The starting design is a 64-residue minibinder whose two helices lie against a mostly helical surface of its target, a GGDEF domain-containing protein from Alphaproteobacteria.

Target sequence: MPRGAAQRQLKAALHALDRVERSWGQLGQMLIEDNRDITATLRDIVAGLETEGTRAPEPVLSALNDIPDEGSGNSQSDDFFASLMNVNEHLQALLLVVDPWLRDLARQRPETGQYLDDLSHLYRRMVARELTATAGDEFTAEELARVMRDAQTRMRRD

Starting design: MDKLEVVKNLLAEALEYIKESLKKEVELLENSDDDDADRKVLKIRAKKWKYFKKVYKEIIEKLQ

Here is the predicted structure of the unmutated complex.
Amino acid sequence: MPRGAAQRQLKAALHALDRVERSWGQLGQMLIEDNRDITATLRDIVAGLETEGTRAPEPVLSALNDIPDEGSGNSQSDDFFASLMNVNEHLQALLLVVDPWLRDLARQRPETGQYLDDLSHLYRRMVARELTATAGDEFTAEELARVMRDAQTRMRRD
Amino acid sequence: MDKLEVVKNLLAEALEYIKESLKKEVELLENSDDDDADRKVLKIRAKKWKYFKKVYKEIIEKLQ
Repeated sequence: MPRGAAQRQLKAALHALDRVERSWGQLGQMLIEDNRDITATLRDIVAGLETEGTRAPEPVLSALNDIPDEGSGNSQSDDFFASLMNVNEHLQALLLVVDPWLRDLARQRPETGQYLDDLSHLYRRMVARELTATAGDEFTAEELARVMRDAQTRMRRD
Repeated sequence: MDKLEVVKNLLAEALEYIKESLKKEVELLENSDDDDADRKVLKIRAKKWKYFKKVYKEIIEKLQ
């Protein structure tokens, strides 16, 4: 059966659940931004360490080369949302490998601590995007503003 | 039972779990005297979204 029909029925269900309709539309955008941000952050960290003489573990390098295709051009679409989730799952599994590696590296070579900081700020951006996509009117404006401010400290270049 | 109603219930339940889990993530980030808070957030997120992906696949299957 065409997956496009299932997607249309899912959207109809979301309309019947007023509070979640907005969140669903925003989950797709969250995944797009997440996948882009995680990938770029990890590639920048790996490249920076390489120029300083530290090669990332082979599983990390391989995973960054083998990021699953999200799909483009959806005129005869496979399920684009599922593809975004597959990529996101791949990237989050990679973060679970990279995080302990960078912690160990920073203990051995404190000058590499900046990369661990970059990762920490990435996680805050990830949480902020999720808050935007799912919290809607269930979190106070103050709670959302705090998380968004924390995330924005790392969006500045320099 | 109506397929649409079953899907609505599955989705609402999954999104509620995501929101509850997110509150834990925010708490960890705001009150982090814990050196391991960032890693705990990462583990919570990974588990949560893996669960959601599984529920999403079930929803799509029911709509076929």

All structures and outcomes here come from computation, and none has been measured in the lab.

The binder's first helix runs from target Leu17 and Trp24 across to Val127 and Arg146. On its second helix, Phe52 and Tyr56 settle against target Trp24, Phe81 and Met85, while Arg45 and Lys48 form salt bridges with target Glu130. Each step makes several replacements in the best design so far, called the reference, and is compared with it.

## Step 1: positions 29 and 45

What do L29R and R45K do? They give a far poorer predicted binder. Leu29 lies against target Arg124 and Val127, and arginine there loses the valine contact while bringing two positive charges together. Lys45 keeps the salt bridge to target Glu130 but loses the one to Asp34. Either change could be costly.

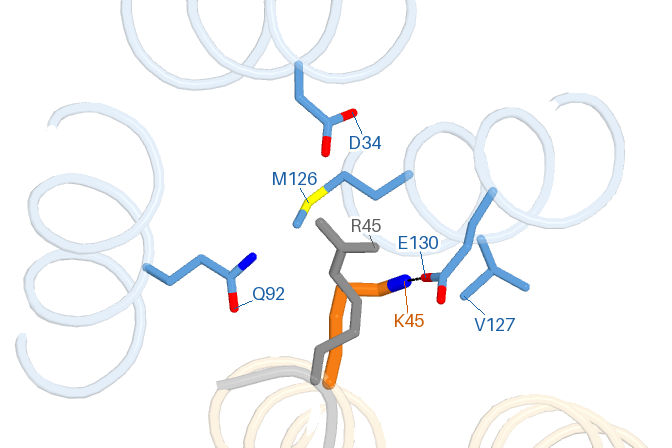
R45K, with the old side chain in gray, the new in orange, and target Asp34, Gln92 and Glu130 in blue. Throughout, dashed lines are the polar contacts of just the one model drawn; a bond that most other predictions lack is treated as absent in the text.

## Step 2: along the second helix

How do V41W, K48N, W49Y and L63R fare? The variant scores below the reference. Trp41 gains packing around target Tyr123, and Arg63 pairs with target Asp78. However, Asn48 gives up the bridge to target Glu130, and Tyr49 trades target Leu27 and Glu130 for Leu31. The losses seem to outweigh the gains.

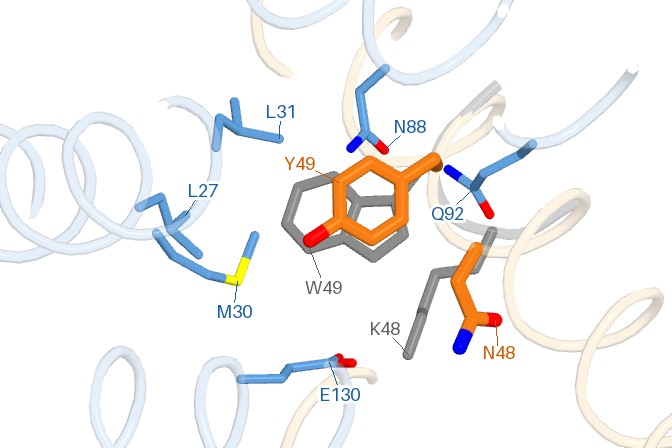
W49Y and K48N near target Leu27, Met30, Leu31 and Glu130.

## Step 3: positions 25 and 50

What follows from E25H and K50N? Predicted binding is far poorer. Glu25 sits near the like charge of target Glu130, and Lys50 only grazes target Glu89, so both look dispensable. The variant cannot be placed reliably on the target, and the old contacts do not explain why.

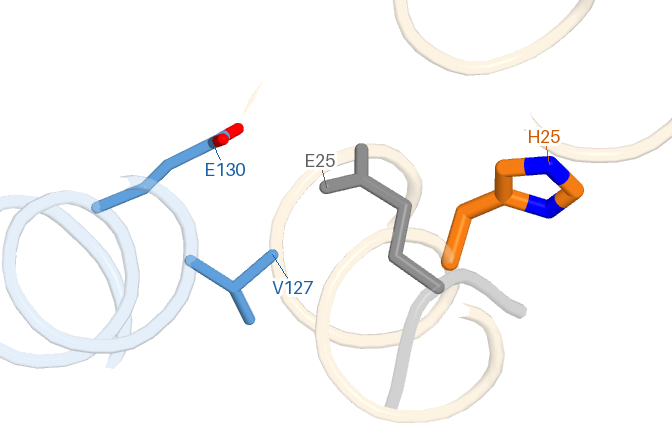
E25H, overlaid on the earlier pose, beside target Val127 and Glu130.

## Step 4: the middle of the first helix

Where do K19S and L22F leave the design? It falls far below the reference. Phe22 keeps leucine's contacts and adds target Val127, but Ser19 loses lysine's packing with target Thr134 and its salt bridge to Glu138. Serine's short reach is a plausible cause, though the bulkier ring may also contribute.

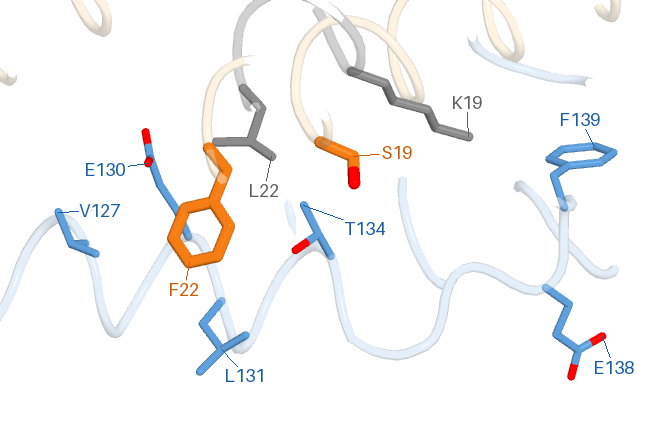
L22F and K19S with target Val127, Leu131, Thr134 and Glu138.

## Step 5: three charged residues

And K8R, E30L and K62V? This is a better predicted binder, and it becomes the reference. Leu30 exchanges a salt bridge with target Arg146 for packing against Glu143 and Arg146, whose carbon stems may suit a nonpolar neighbor. Arg8 only brushes target Leu17, and Val62 makes no lasting contact. None of the three can be credited separately.

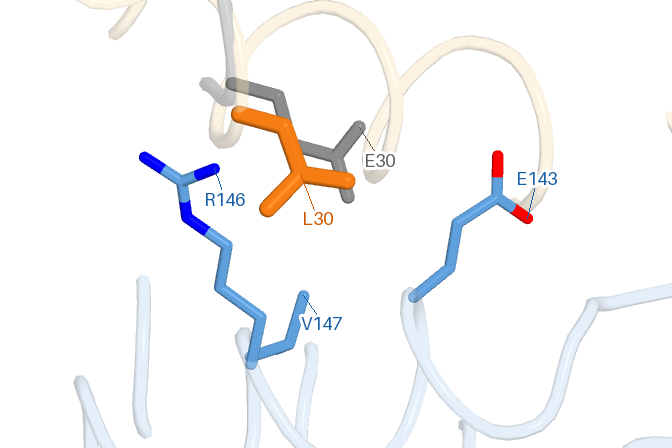
E30L beside target Glu143, Arg146 and Val147.

## Step 6: positions 20, 48, 53 and 60

What happens with E20D, K48E, K53F and I60T? Together they score far below the reference. Glu48 turns an attraction to target Glu130 into a likely repulsion. Phe53 still touches target Met85 but cannot make lysine's hydrogen bond to Asn86 or salt bridge to Glu89. The other two positions hardly meet the target.

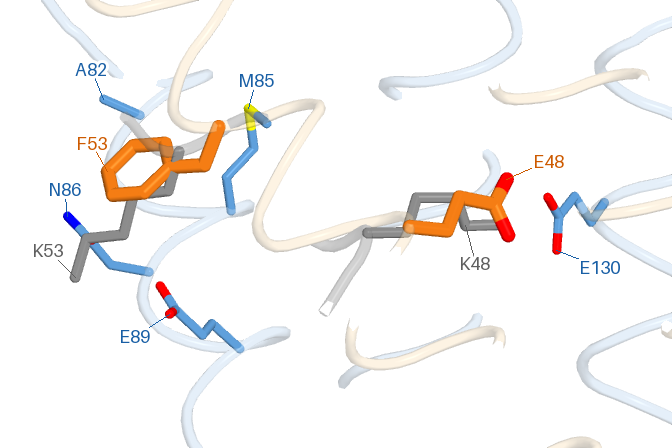
K53F and K48E with target Met85, Asn86, Glu89 and Glu130.

## Step 7: three aromatics and a valine

How does the design take L11W, V26Y, A46W and K53V? It becomes a much poorer predicted binder. The rings find partners, with Trp11 hydrogen bonding to target Ser23 and Trp46 reaching target Leu96. But binder Phe52 loses target Trp24, and Val53 drops the polar links to target Asn86 and Glu89. Added bulk, those lost links or both may be responsible.

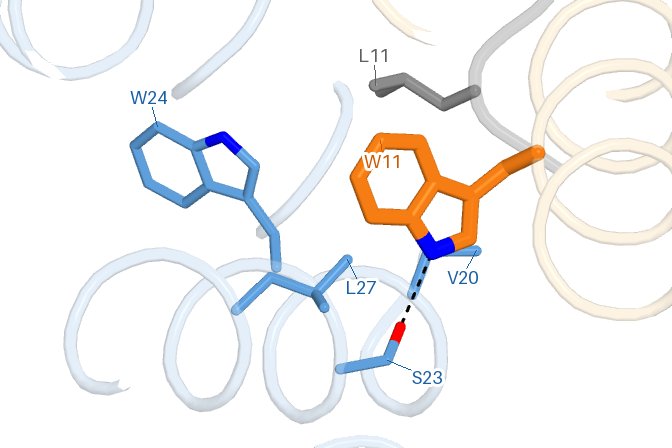
L11W among target Val20, Ser23, Trp24 and Leu27.

## Step 8: positions 39 and 50

Do R39I and K50R change the prediction? Hardly, and the reference stays. Ile39 touches target Asp99 without arginine's salt bridge, while Arg50 forms a new bridge to target Glu89. The two effects may cancel, or both may be small.

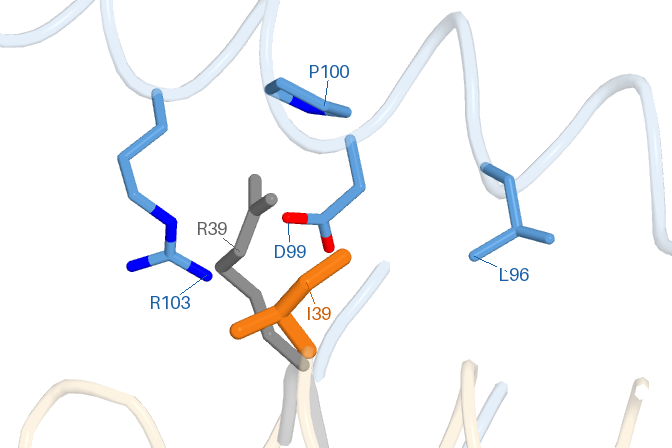
R39I near target Asp99, Pro100 and Arg103.

## Step 9: similar side chains

What about L15V, L30V, R39K and L42M? The result is a poorer predicted binder. Val15 no longer reaches target Val20 and Ser23, Val30 loses target Glu143, and Lys39 lets go of target Asp99 and Pro100. Met42 keeps leucine's contacts and adds target Asp99. Several small losses probably add up.

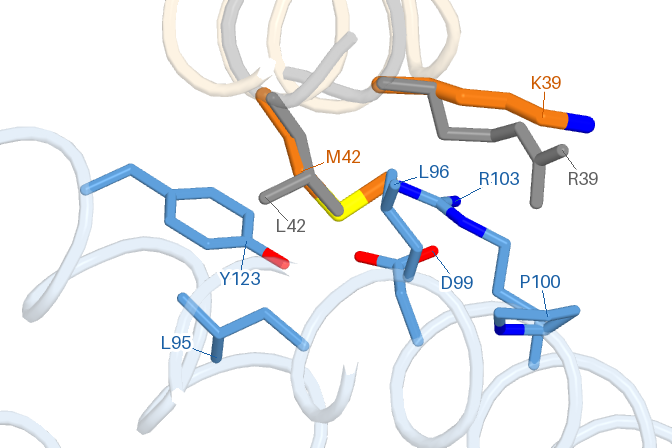
L42M and R39K with target Leu96, Asp99, Pro100 and Tyr123.

## Step 10: positions 23, 30 and 56

How do K23L, L30I and Y56V compare? They score below the reference. Tyr56 spans target Trp24, Phe81, Ala82 and Met85, whereas valine reaches only Trp24, suggesting that this broad patch suits a ring. Ile30 also loses its packing, and Leu23 shifts from target Phe139 to Leu144, so the cost may be shared.

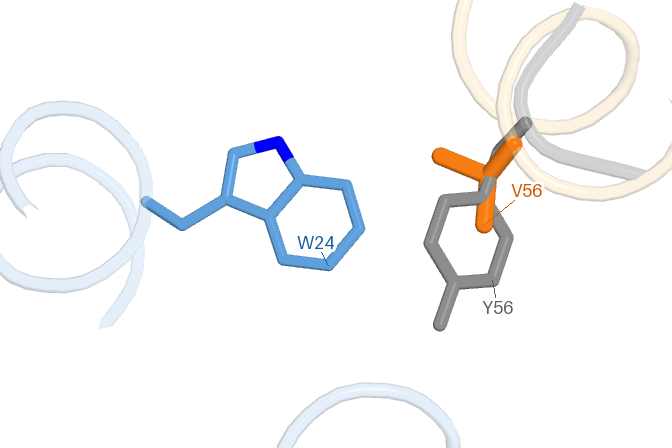
Y56V beside target Trp24, with the old binder overlaid on the new pose.

## Step 11: two leucines

What comes of L11I and L42A? The pair scores above the reference and is carried forward. Ile11 keeps target Val20 and Trp24 and adds Leu14. Ala42 gives up target Leu95 and Leu96 but retains Tyr123. Nearby, binder Ala46 picks up target Leu96, and binder Asp35 gains a backbone hydrogen bond with target Arg103. The smaller side chain may let this end of the helix settle closer.

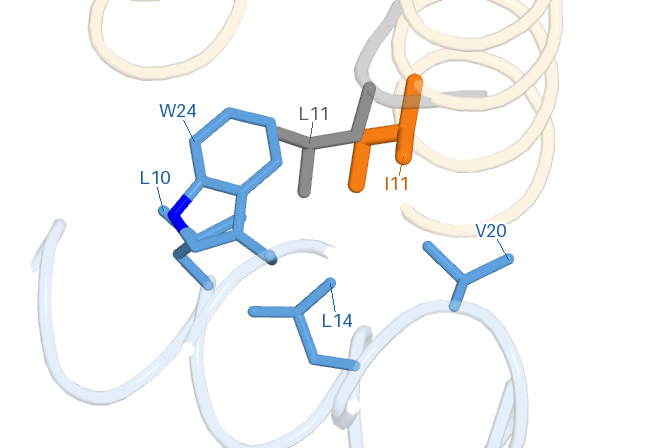
L11I among target Leu10, Leu14, Val20 and Trp24.

## Step 12: positions 11, 22 and 56

What is the effect of I11F, L22A and Y56V? Predicted binding is poorer. Ala22 only skims target Glu130, Leu131 and Phe139, where leucine packs. Val56 keeps just target Trp24 and Phe81 and loses the hydrogen bond to Asp79. Phe11 trades target Leu14 for Ser23 and Leu27, which apparently does not compensate.

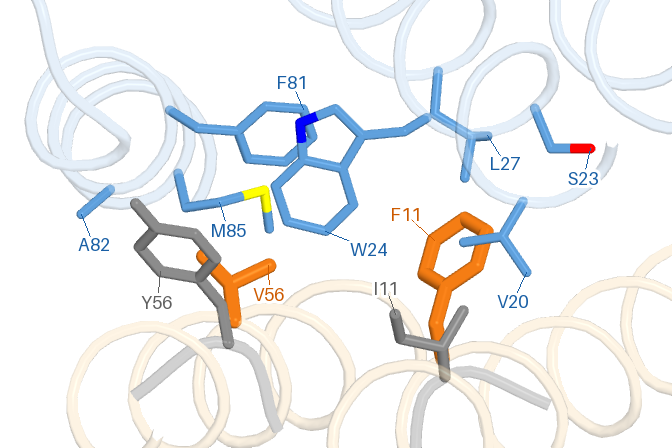
Y56V and I11F with target Val20, Trp24, Leu27 and Phe81.

## Step 13: positions 47 and 52

Where do K47E and F52L land? They come out about level with the reference and are not kept. Position 47 has no stable contact either way. Leu52 surrenders most of phenylalanine's packing with target Trp24, Leu27, Phe81 and Met85. New contacts, including binder Trp49 against target Met85, may make up the difference.

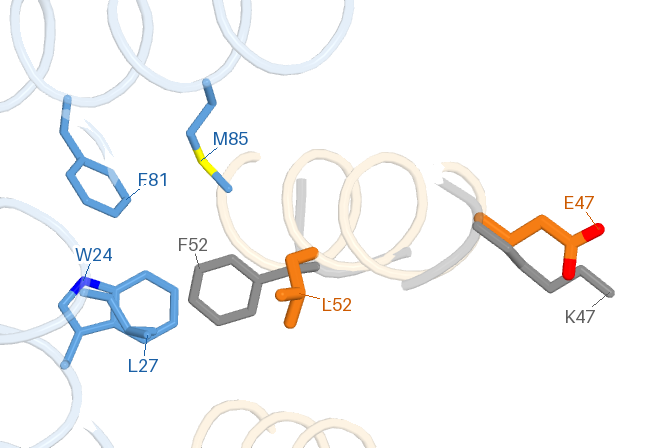
F52L and K47E, with target Trp24, Leu27, Phe81 and Met85.

## Step 14: positions 18 and 52

What if F52L comes with I18R? The prediction is essentially unchanged, so the reference stands. Arg18 forms a salt bridge with target Glu130 and a hydrogen bond with Thr134, neither of which an isoleucine side chain can make. Leu52 holds only target Trp24. A polar gain could be balancing a packing loss.

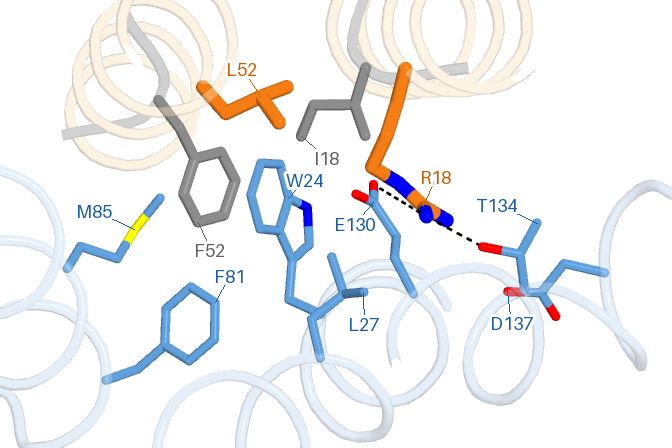
F52L and I18R near target Trp24, Leu27, Glu130 and Thr134.

## Step 15: positions 29, 48 and 52

How do L29K, K48E and F52L behave together? They score far below the reference, with no dependable placement on the target. Since F52L is tolerated in two earlier combinations, suspicion falls on the charges. In the reference pose, Lys29 would face target Arg124 and Glu48 would face target Glu130, both like-charge pairs.

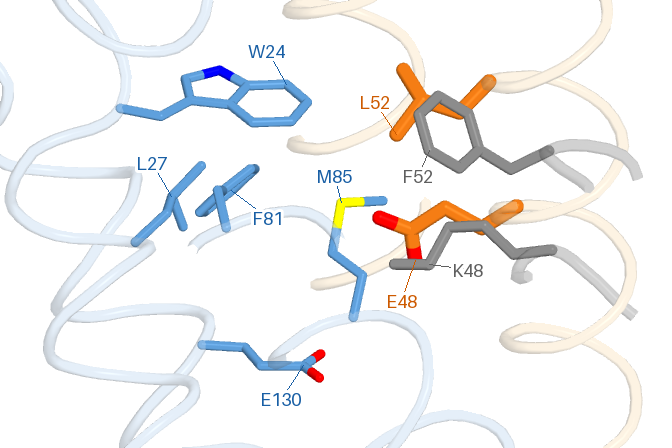
F52L and K48E with target Trp24, Phe81, Met85 and Glu130.

## Step 16: positions 36, 49, 59 and 64

What do D36E, W49I, I59V and Q64S bring? The variant roughly ties with the reference and is set aside. Trp49 lies against target Met30 and Leu31, while isoleucine meets target Met85, Asn88, Glu89 and Gln92 instead, apparently a workable alternative. Val59 loses target Trp24, and the two new loop residues make only glancing contact.

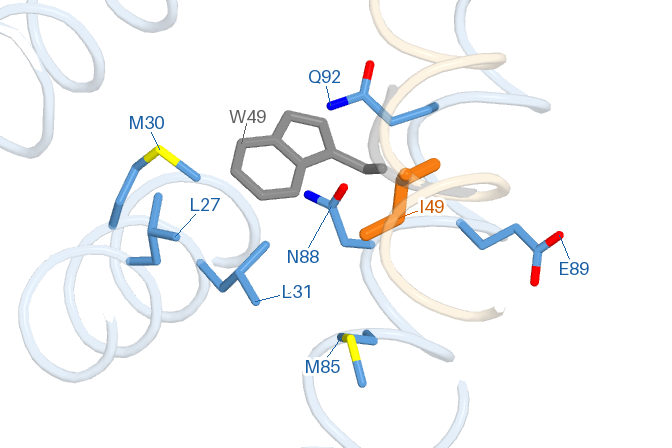
W49I with target Met30, Leu31, Met85, Asn88, Glu89 and Gln92.

## Step 17: positions 48 and 64

And K48I with Q64E? This is a far poorer predicted binder, and its position on the target is uncertain. Isoleucine cannot replace lysine's salt bridge to target Glu130. Gln64 touches target Met1 and could matter too, but asparagine, glutamate and isoleucine at position 48 all accompany declines, which points to the lysine.

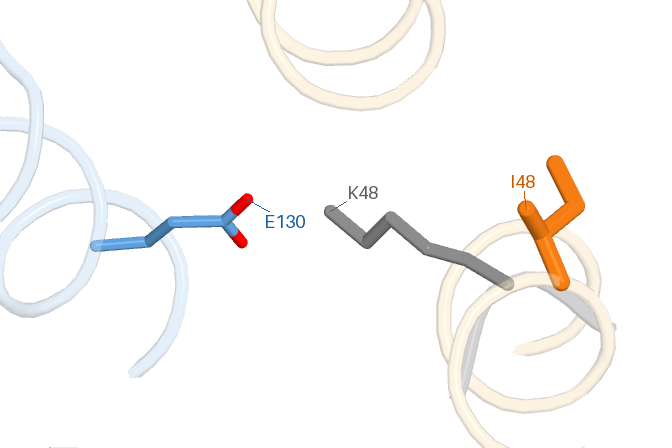
K48I, overlaid on the earlier pose, beside target Glu130.

## Step 18: positions 42 and 56

How do A42Y and Y56S turn out? The design drops far below the reference, leaving no trustworthy pose to inspect. Tyr42 may crowd target Tyr123, where alanine fits. Ser56 is probably too small to cover the target patch around Trp24 and Phe81 or to reach Asp79.

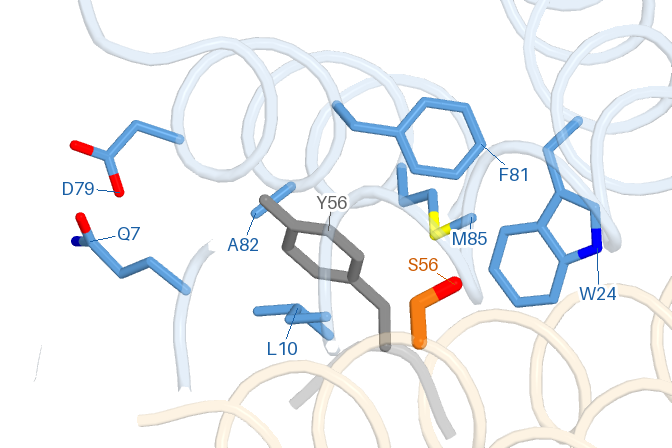
Y56S with target Trp24, Asp79, Phe81 and Met85.

## Step 19: positions 12, 14, 18 and 49

What results from A12K, A14N, I18R and W49I? They make a better predicted binder, and all four are kept. Arg18 lies against target Leu27 and pairs with Glu130, while Ile49 again meets target Met85, Asn88, Glu89 and Gln92. Asn14 lightly touches target Trp24 and Leu27, and Lys12 has no regular partner. I18R and W49I each appear earlier in a tie, so the gain may come from combining them, from dropping their earlier companions, or from the two alanine replacements.

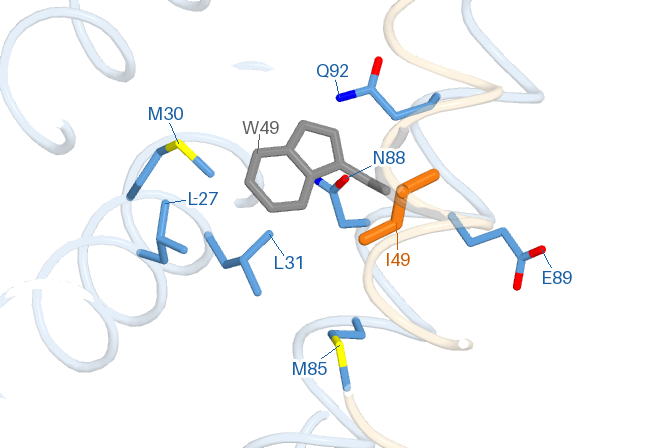
W49I among target Met30, Leu31, Met85, Asn88, Glu89 and Gln92.

## What this target wants

The best design is the one from step 19, a far better predicted binder than the start, with a confidently modelled interface. It carries K8R, E30L and K62V from step 5, L11I and L42A from step 11, and A12K, A14N, I18R and W49I.

Final design: MDKLEVVRNLIKENLEYRKESLKKEVELLLNSDDDDADRKVAKIRAKKIKYFKKVYKEIIEVLQ

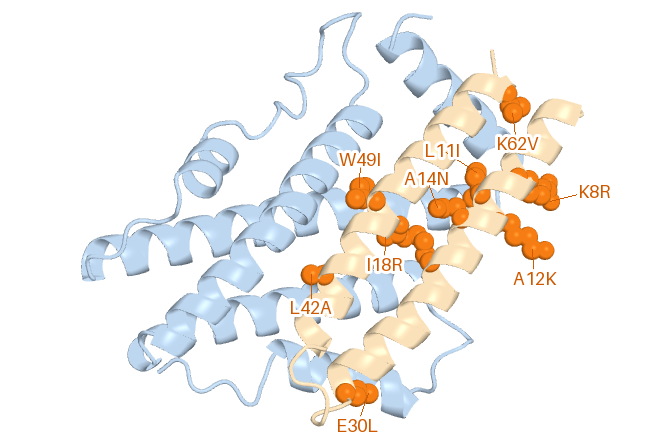
The final complex, with the target pale blue, the binder pale orange and side chains that differ from the start as orange spheres.

Because replacements always come in groups, each position's preference is an inference. Most clearly, the predictions favor positive charge around target Glu130, supplied by binder Lys48, Arg18 and Arg45, the last of which also reaches target Asp34. They favor keeping Lys53 as well, with its polar links to target Asn86 and Glu89.

On the target's nonpolar patch at Trp24, Phe81 and Met85, they favor a large ring at binder position 56, where tyrosine also hydrogen bonds to target Asp79. Position 52 tolerates leucine, and isoleucine suits 11 and 49. Binder Leu22, Val26, Leu29 and Leu30 provide medium-sized nonpolar cover for target Val127, Leu131, Phe139 and Val147, while a small residue at 42 suits target Tyr123.

The predictions argue against removing or reversing the charge at binder position 48, putting a positive charge at 29 beside target Arg124, and shrinking Tyr56. They also give little support to adding bulk for its own sake: every variant that introduces a ring at a previously nonaromatic position scores below its reference, even when that ring finds new contacts.